# Reading a nanobody interface on a helix-turn-helix protein

The starting design is a 116-residue nanobody that sits against a largely helical surface of its target, a helix-turn-helix domain-containing protein from Gammaproteobacteria.

Target sequence: MRTKHTKLLDWLKTATDEAVEATGTTRGYLRQIAYGNKVSSAEIASSIELATGGAVTRQELRPDDWSRIWPELTAA

Starting nanobody: QLQLVESGGGLVQAGGSMRLSCAASGSDDNYVDGWHRQAPGKQRELVAAILRDLTSYDDSVKGRFTISRDNTKNTVYLQMNSLKVEDTAVYYCARWGRLIAPPSYWGQGTQVTVSS

Folding the sequences together gives this model.
Amino acid sequence: MRTKHTKLLDWLKTATDEAVEATGTTRGYLRQIAYGNKVSSAEIASSIELATGGAVTRQELRPDDWSRIWPELTAA
Amino acid sequence: QLQLVESGGGLVQAGGSMRLSCAASGSDDNYVDGWHRQAPGKQRELVAAILRDLTSYDDSVKGRFTISRDNTKNTVYLQMNSLKVEDTAVYYCARWGRLIAPPSYWGQGTQVTVSS
């Protein structure tokens, strides 16, 4: 199933090179994640959440297993 | 209208520790908070950032620096341990807005000087 992440695409329109570098990956890879062609690793998903100021969340990027990876988030 | 005020800088010997504080005067809307530094003749670089439980560090400070946030005081801290002469810089706190890729708000900076 392909999941498009519109908020990540919007963020990429204005993200500086420094902001992209802070995610630990590249604009090309971020676009692949945003179009649903790739599923980010847990580390990259956390970095994206941080870089987007919470607009794109770890739960959104890893919908099938976020609760197993970050069980502390289920109590929220 | 948001103001960020750094404090805690000064002179410290190499190997020593120092804690920087950044008090915000505005509302807390779950922005990313962070610390940047600028050494003489160098570009300002991101040192650490925090959003709730998520933290990120520059490789040069991992294991030595810890960023934290006290939501009740609307204050972000940078605990700096095992300081090196290379850590000498003006340290700025910053806050990133959700709609802006670079930080939207900057503090005035606080000098940290690490002597050998």

Residues are numbered sequentially along each chain, not by an antibody scheme. CDR2 supplies most of the initial contact. Its L51 and L54 lie against target E49 and L50, while its D53 forms a salt bridge with target R58. In CDR3, A101 and P102 rest on target A15 and T16, respectively.

Each design below makes one substitution in the parent, meaning the best nanobody so far. All structures and outcomes are computed predictions, and none has been checked at the bench.

## The CDR2 patch and the CDR3 edge

Grafting L51→R onto the parent loosens its predicted grip on the target. The leucine lies against target E49, L50 and G53, whereas the arginine design has no reliable placement. Target E49 might look like a partner for a positive charge, but the site probably values nonpolar packing more.

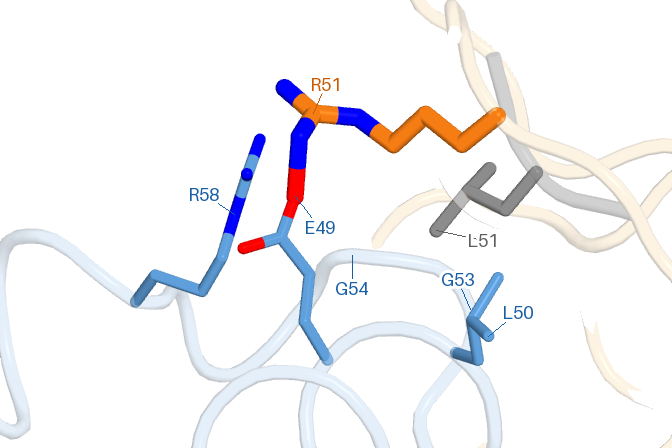
L51→R beside target E49, L50 and G53, with the old side chain in gray, the new one in orange and target residues in blue. These views use one predicted model apiece and draw its polar contacts as dashes; the description keeps to bonds found in a majority of the models.

The binder with A101→N should bind about as avidly as the parent. Alanine touches target A15, but the asparagine design's pose is too uncertain to show whether anything replaces that contact. The parent keeps alanine.

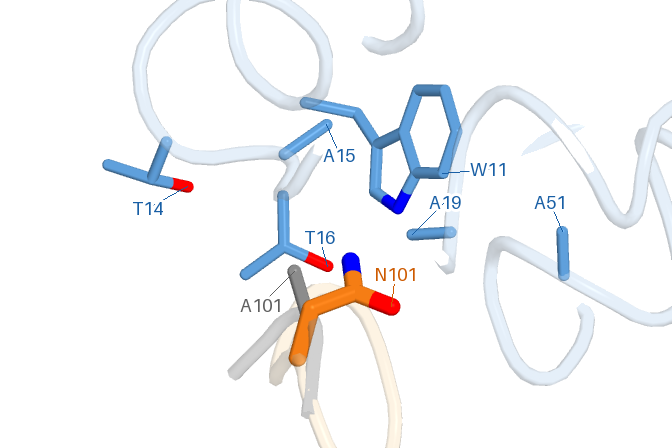
A101→N near target T14, A15 and T16.

For binding, L54→Y presumably makes the nanobody inferior to the parent. This CDR2 leucine nestles among target S46, E49, L50 and R58, and with tyrosine no clear binding mode emerges. A long, rigid ring may be a poor fit for a space that suits a compact branched chain.

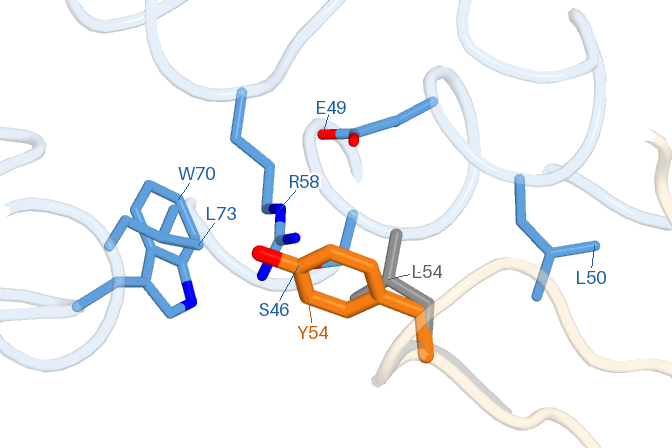
L54→Y laid onto the parent's pose, with target S46, E49, L50 and R58.

Putting A49→Y into CDR2 weakens the modelled hold on the target. The alanine only grazes target L50, so a larger residue could in principle add contact. The tyrosine design cannot be placed with confidence, however, perhaps because there is too little room for the ring.

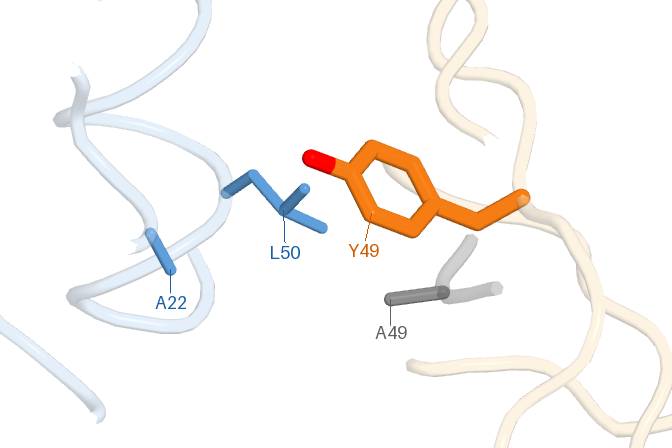
A49→Y with target A22 and L50.

With D53→T, the nanobody is expected to bind less avidly than the parent. The aspartate pairs with target R58, though it also lies near the like-charged target E72. Neutral threonine gives up both the attraction and the repulsion, and leaves the pose uncertain. The salt bridge seems to be worth more than the repulsion costs.

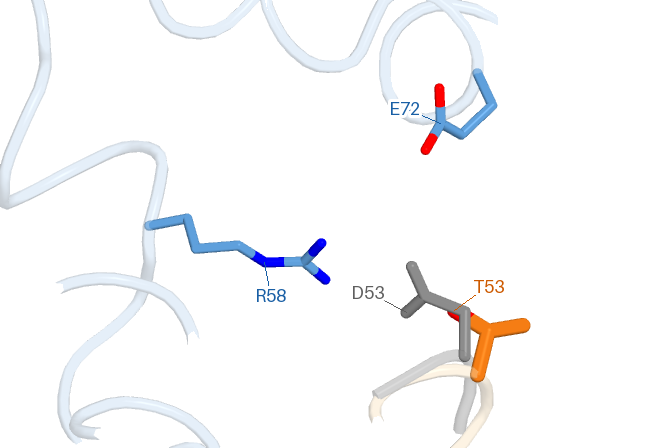
D53→T overlaid on the parent's pose, beside target R58 and E72.

In predicted binding, W96→V puts the design on par with the parent. Neither side chain at this CDR3 position keeps a steady contact with the target, and tryptophan stays in the parent.

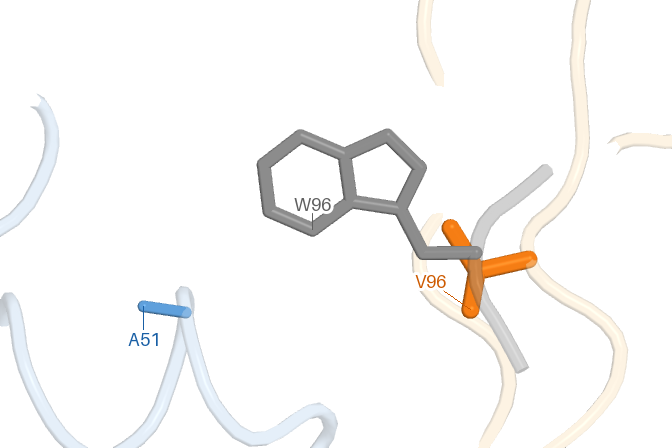
W96→V with target A51.

Introducing A101→G loosens the computed grip. Glycine removes the methyl group of the residue that rests on target A15, and the pose becomes doubtful. Since asparagine is tolerated here, the cost may come from having no side chain at all, or from a more flexible CDR3 backbone.

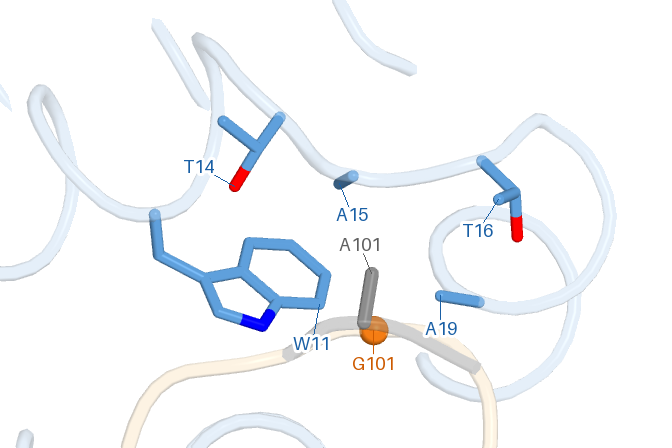
A101→G laid onto the parent's pose, near target T14, A15 and T16.

## Around target L50

The binder with S56→Y should bind more avidly than the parent. Serine at this CDR2 position only brushes target L50, while tyrosine packs against both target L50 and A22. Its ring plausibly covers nonpolar surface that serine is too short to reach. Binder L46 also gains packing and a backbone hydrogen bond with target E18. This design becomes the parent.

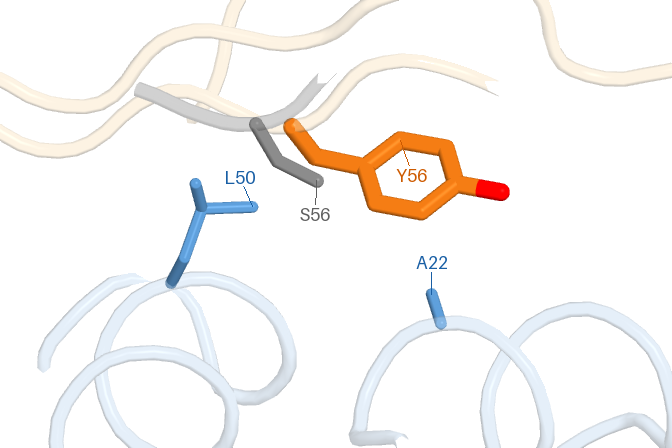
S56→Y with target A22 and L50.

L51→H presumably makes a far poorer binder than the new parent. Leucine's fit against target E49, L50 and G53 gives way to an unresolved pose. Histidine is similar in size but much more polar, which again suggests that this spot wants a hydrophobic surface.

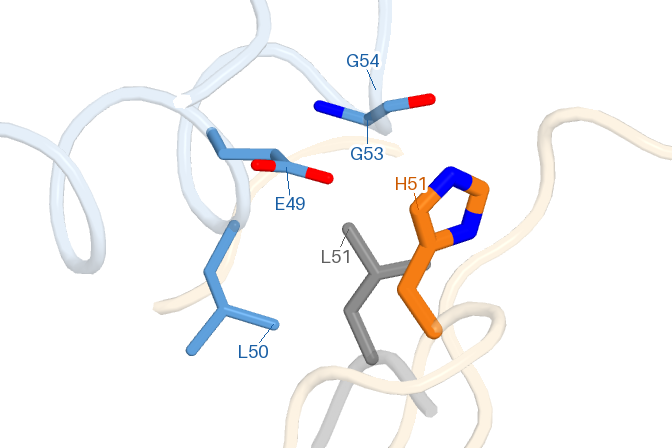
L51→H beside target E49, L50, G53 and G54.

Grafting L51→Y onto the parent leaves its predicted grip about the same. Tyrosine keeps leucine's contacts, reaches target G54 and hydrogen-bonds to the backbone of target G53. Meanwhile, binder R52 loses its salt bridge to target E49, along with its close approach to the like-charged target R58. The gains and losses may cancel, and leucine is retained.

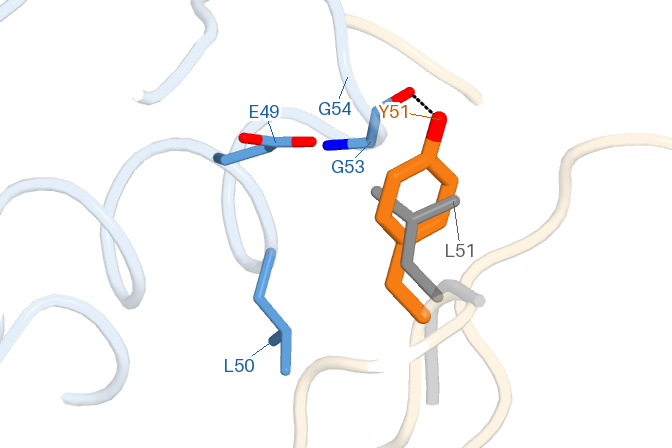
L51→Y beside target E49, L50, G53 and G54.

## CDR3 and the neighboring CDR2 surface

The design carrying I100→Y is expected to bind more tightly than the parent. Isoleucine has no lasting contact with the target, whereas tyrosine lies against target E18 and A19, both in a helix. The nanobody also shifts: its R98 now packs against target W11 and T52 and hydrogen-bonds to target T14. In exchange, binder V32 leaves target L50, and binder L46 lets go of target E18. The benefit probably reflects this broader engagement of CDR3 as well as the ring's own packing. Y100 is carried forward alongside Y56.

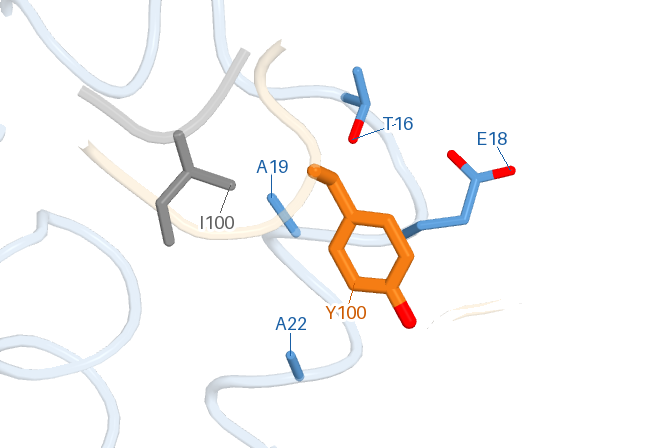
I100→Y near target E18 and A19, with the previous binder laid onto the new pose.

For binding, R98→A presumably leaves the nanobody inferior to this parent. Arginine reaches target W11, T14 and T52, while alanine merely skims target A51, T52 and G53. The shorter residue gives up reach, charge and a hydrogen bond at once, so this design alone cannot say which matters.

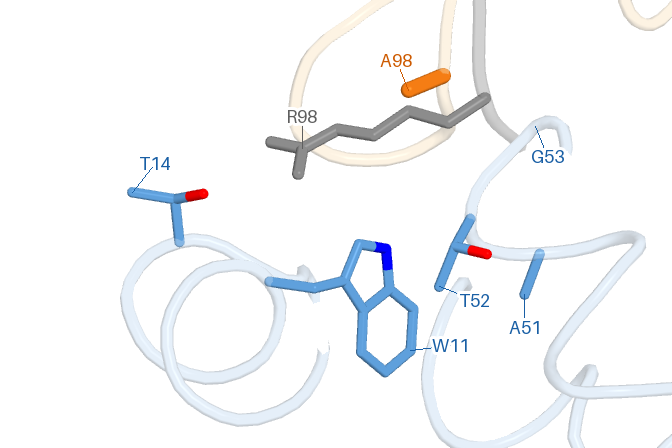
R98→A with target W11, T14, A51, T52 and G53.

Adding T55→I in CDR2 slackens the modelled grip. Both threonine and isoleucine make only glancing contact with target L50, so the greasier side chain adds little itself. Around it, binder V32 regains contact with target L50 while binder Y56 and L99 lose theirs. These small rearrangements do not clearly explain the decline.

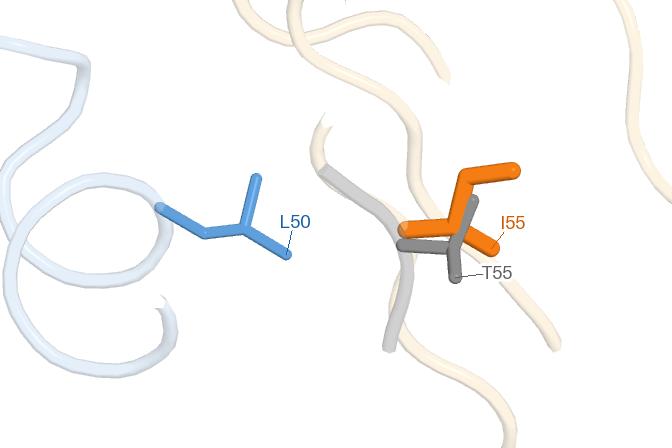
T55→I beside target L50.

The binder with W96→S should bind far more avidly than the parent. Neither tryptophan nor serine touches the target consistently, so direct contacts do not account for the gain. A small polar residue might let CDR3 settle into a more favorable shape. Valine makes little difference at this position, but in an earlier parent, so either the side chain or its context could separate the two results. S96 joins the parent.

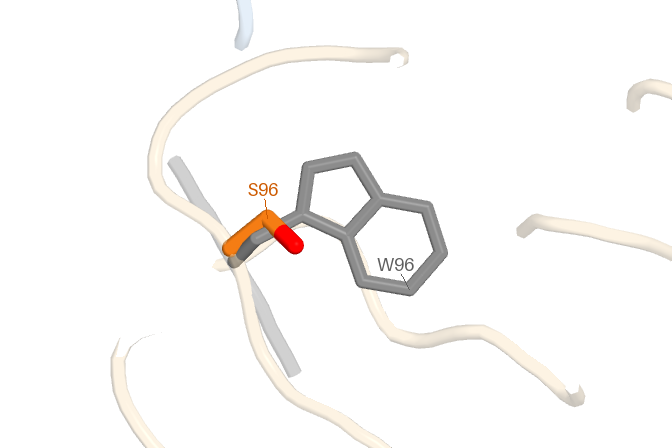
W96→S, with no target residue close enough to be drawn.

## Beside target residues 49 to 53

In predicted binding, L51→T makes the design far inferior to the parent. Leucine spans target E49, L50 and G53, while the threonine design finds no dependable pose. Shorter and more polar, threonine probably cannot supply the packing surface that leucine or a tyrosine ring offers.

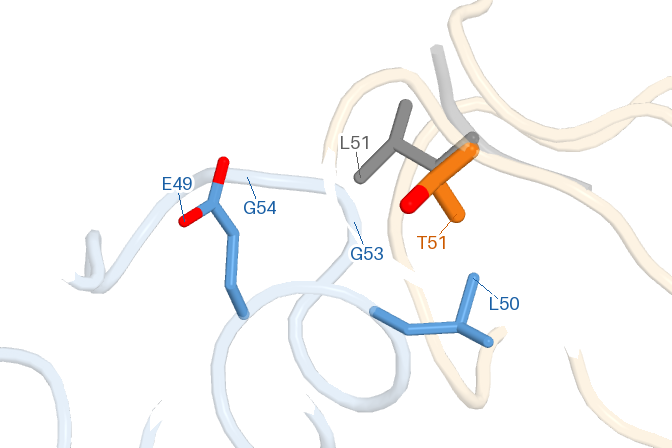
L51→T overlaid on the parent's pose, with target E49, L50, G53 and G54.

Grafting L99→D onto the parent greatly loosens its computed hold. This CDR3 leucine packs against target A51, and their backbones share a hydrogen bond. Aspartate keeps no steady contact, and neighboring binder R98 loses target W11, T14 and T52 as well. A charge is probably costly against this nonpolar spot, where leucine may help hold the loop in place. Even a backbone hydrogen bond can depend on the side chain attached.

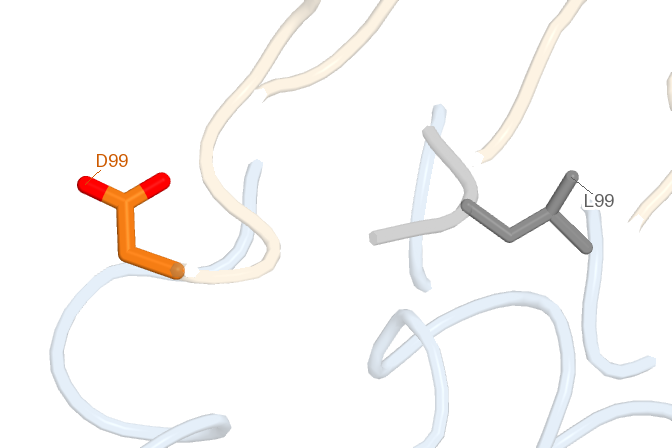
L99→D, with the previous binder laid onto the new pose and no target residue near enough to be drawn.

With R98→K, the nanobody should bind about as avidly as the parent. Here arginine packs against target W11, T14 and T52, with hydrogen bonds to the side chain and backbone of that T14. Lysine keeps only the contact with target T52, yet fares as well. Taken with the alanine result, this suggests that length or positive charge matters more than those hydrogen bonds. The parent keeps arginine.

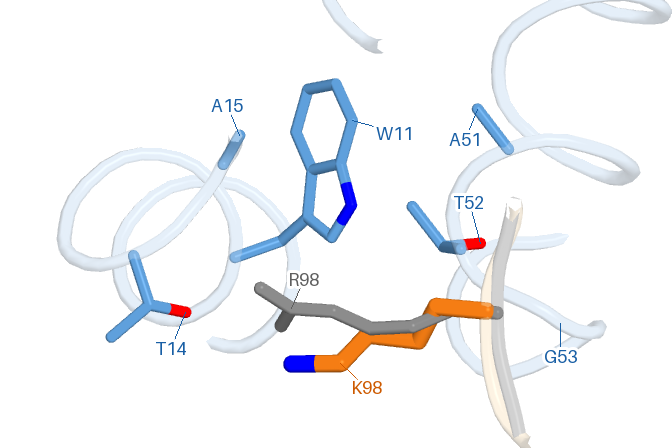
R98→K with target W11, T14 and T52.

L51→F presumably gives a binder on par with the parent. Phenylalanine preserves the contacts with target E49, L50 and G53 and extends to target G54, while binder R52 no longer sits close to target R58. As with tyrosine, a largely nonpolar ring appears to do leucine's job without improving on it. Leucine stays.

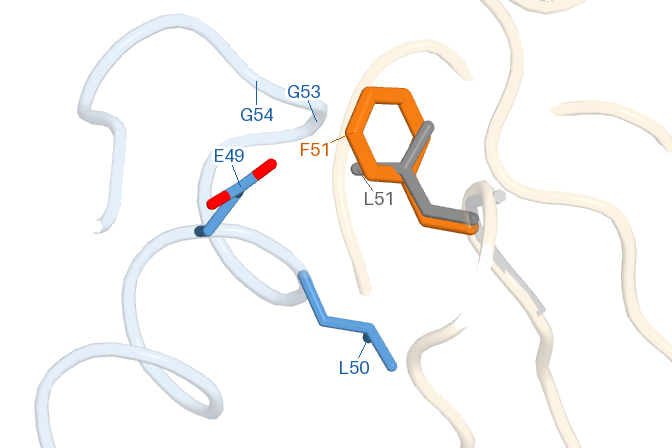
L51→F beside target E49, L50, G53 and G54.

Introducing R52→D sharply weakens the predicted grip. In the parent, this CDR2 arginine forms a salt bridge with target E49 despite lying near the positive target R58. The aspartate design has no trustworthy pose. Reversing the charge likely turns attraction to target E49 into repulsion, which any pull toward target R58 fails to offset.

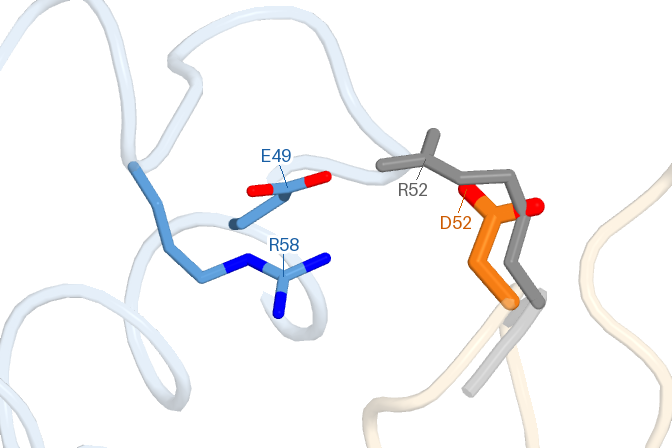
R52→D laid onto the parent's pose, with target E49 and R58.

## The interface as a whole

The best design of the series carries S56→Y/W96→S/I100→Y. It is predicted to bind far better than the starting nanobody, and its interface is modelled with confidence.

Final nanobody: QLQLVESGGGLVQAGGSMRLSCAASGSDDNYVDGWHRQAPGKQRELVAAILRDLTYYDDSVKGRFTISRDNTKNTVYLQMNSLKVEDTAVYYCARSGRLYAPPSYWGQGTQVTVSS

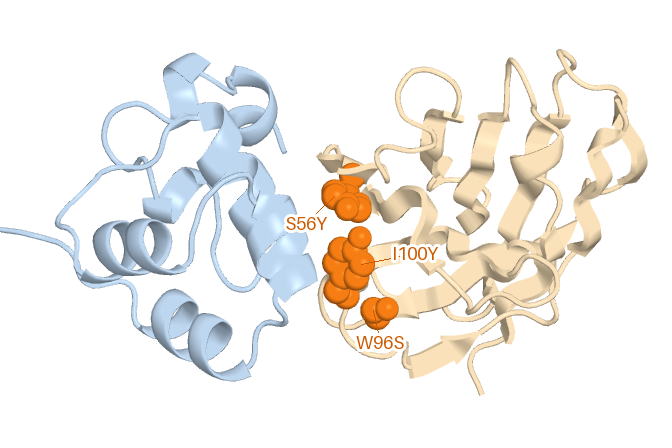
The whole final complex, with the target in pale blue, the binder in pale orange and the side chains that differ from the start as orange spheres.

In CDR2, the predictions favor hydrophobic packing around target L50, flanked by complementary charges. Binder position 51 needs a sizeable, mostly nonpolar side chain: leucine, phenylalanine and tyrosine all serve. Leucine is preferred to tyrosine at 54, while tyrosine at 56 extends the contact to target A22. Binder R52 and D53 are best left paired with target E49 and R58, respectively.

In CDR3, they favor a long, positive residue at binder position 98, leucine at 99 against target A51, and tyrosine at 100 against target E18 and A19. Serine is the preferred residue at 96, although it makes no steady contact of its own.

The same predictions argue against arginine, histidine or threonine at binder position 51, tyrosine at 49 or 54, isoleucine at 55, alanine at 98 and glycine at 101. They also disfavor removing the charge at 53 and, especially, placing a negative charge at 52 or 99.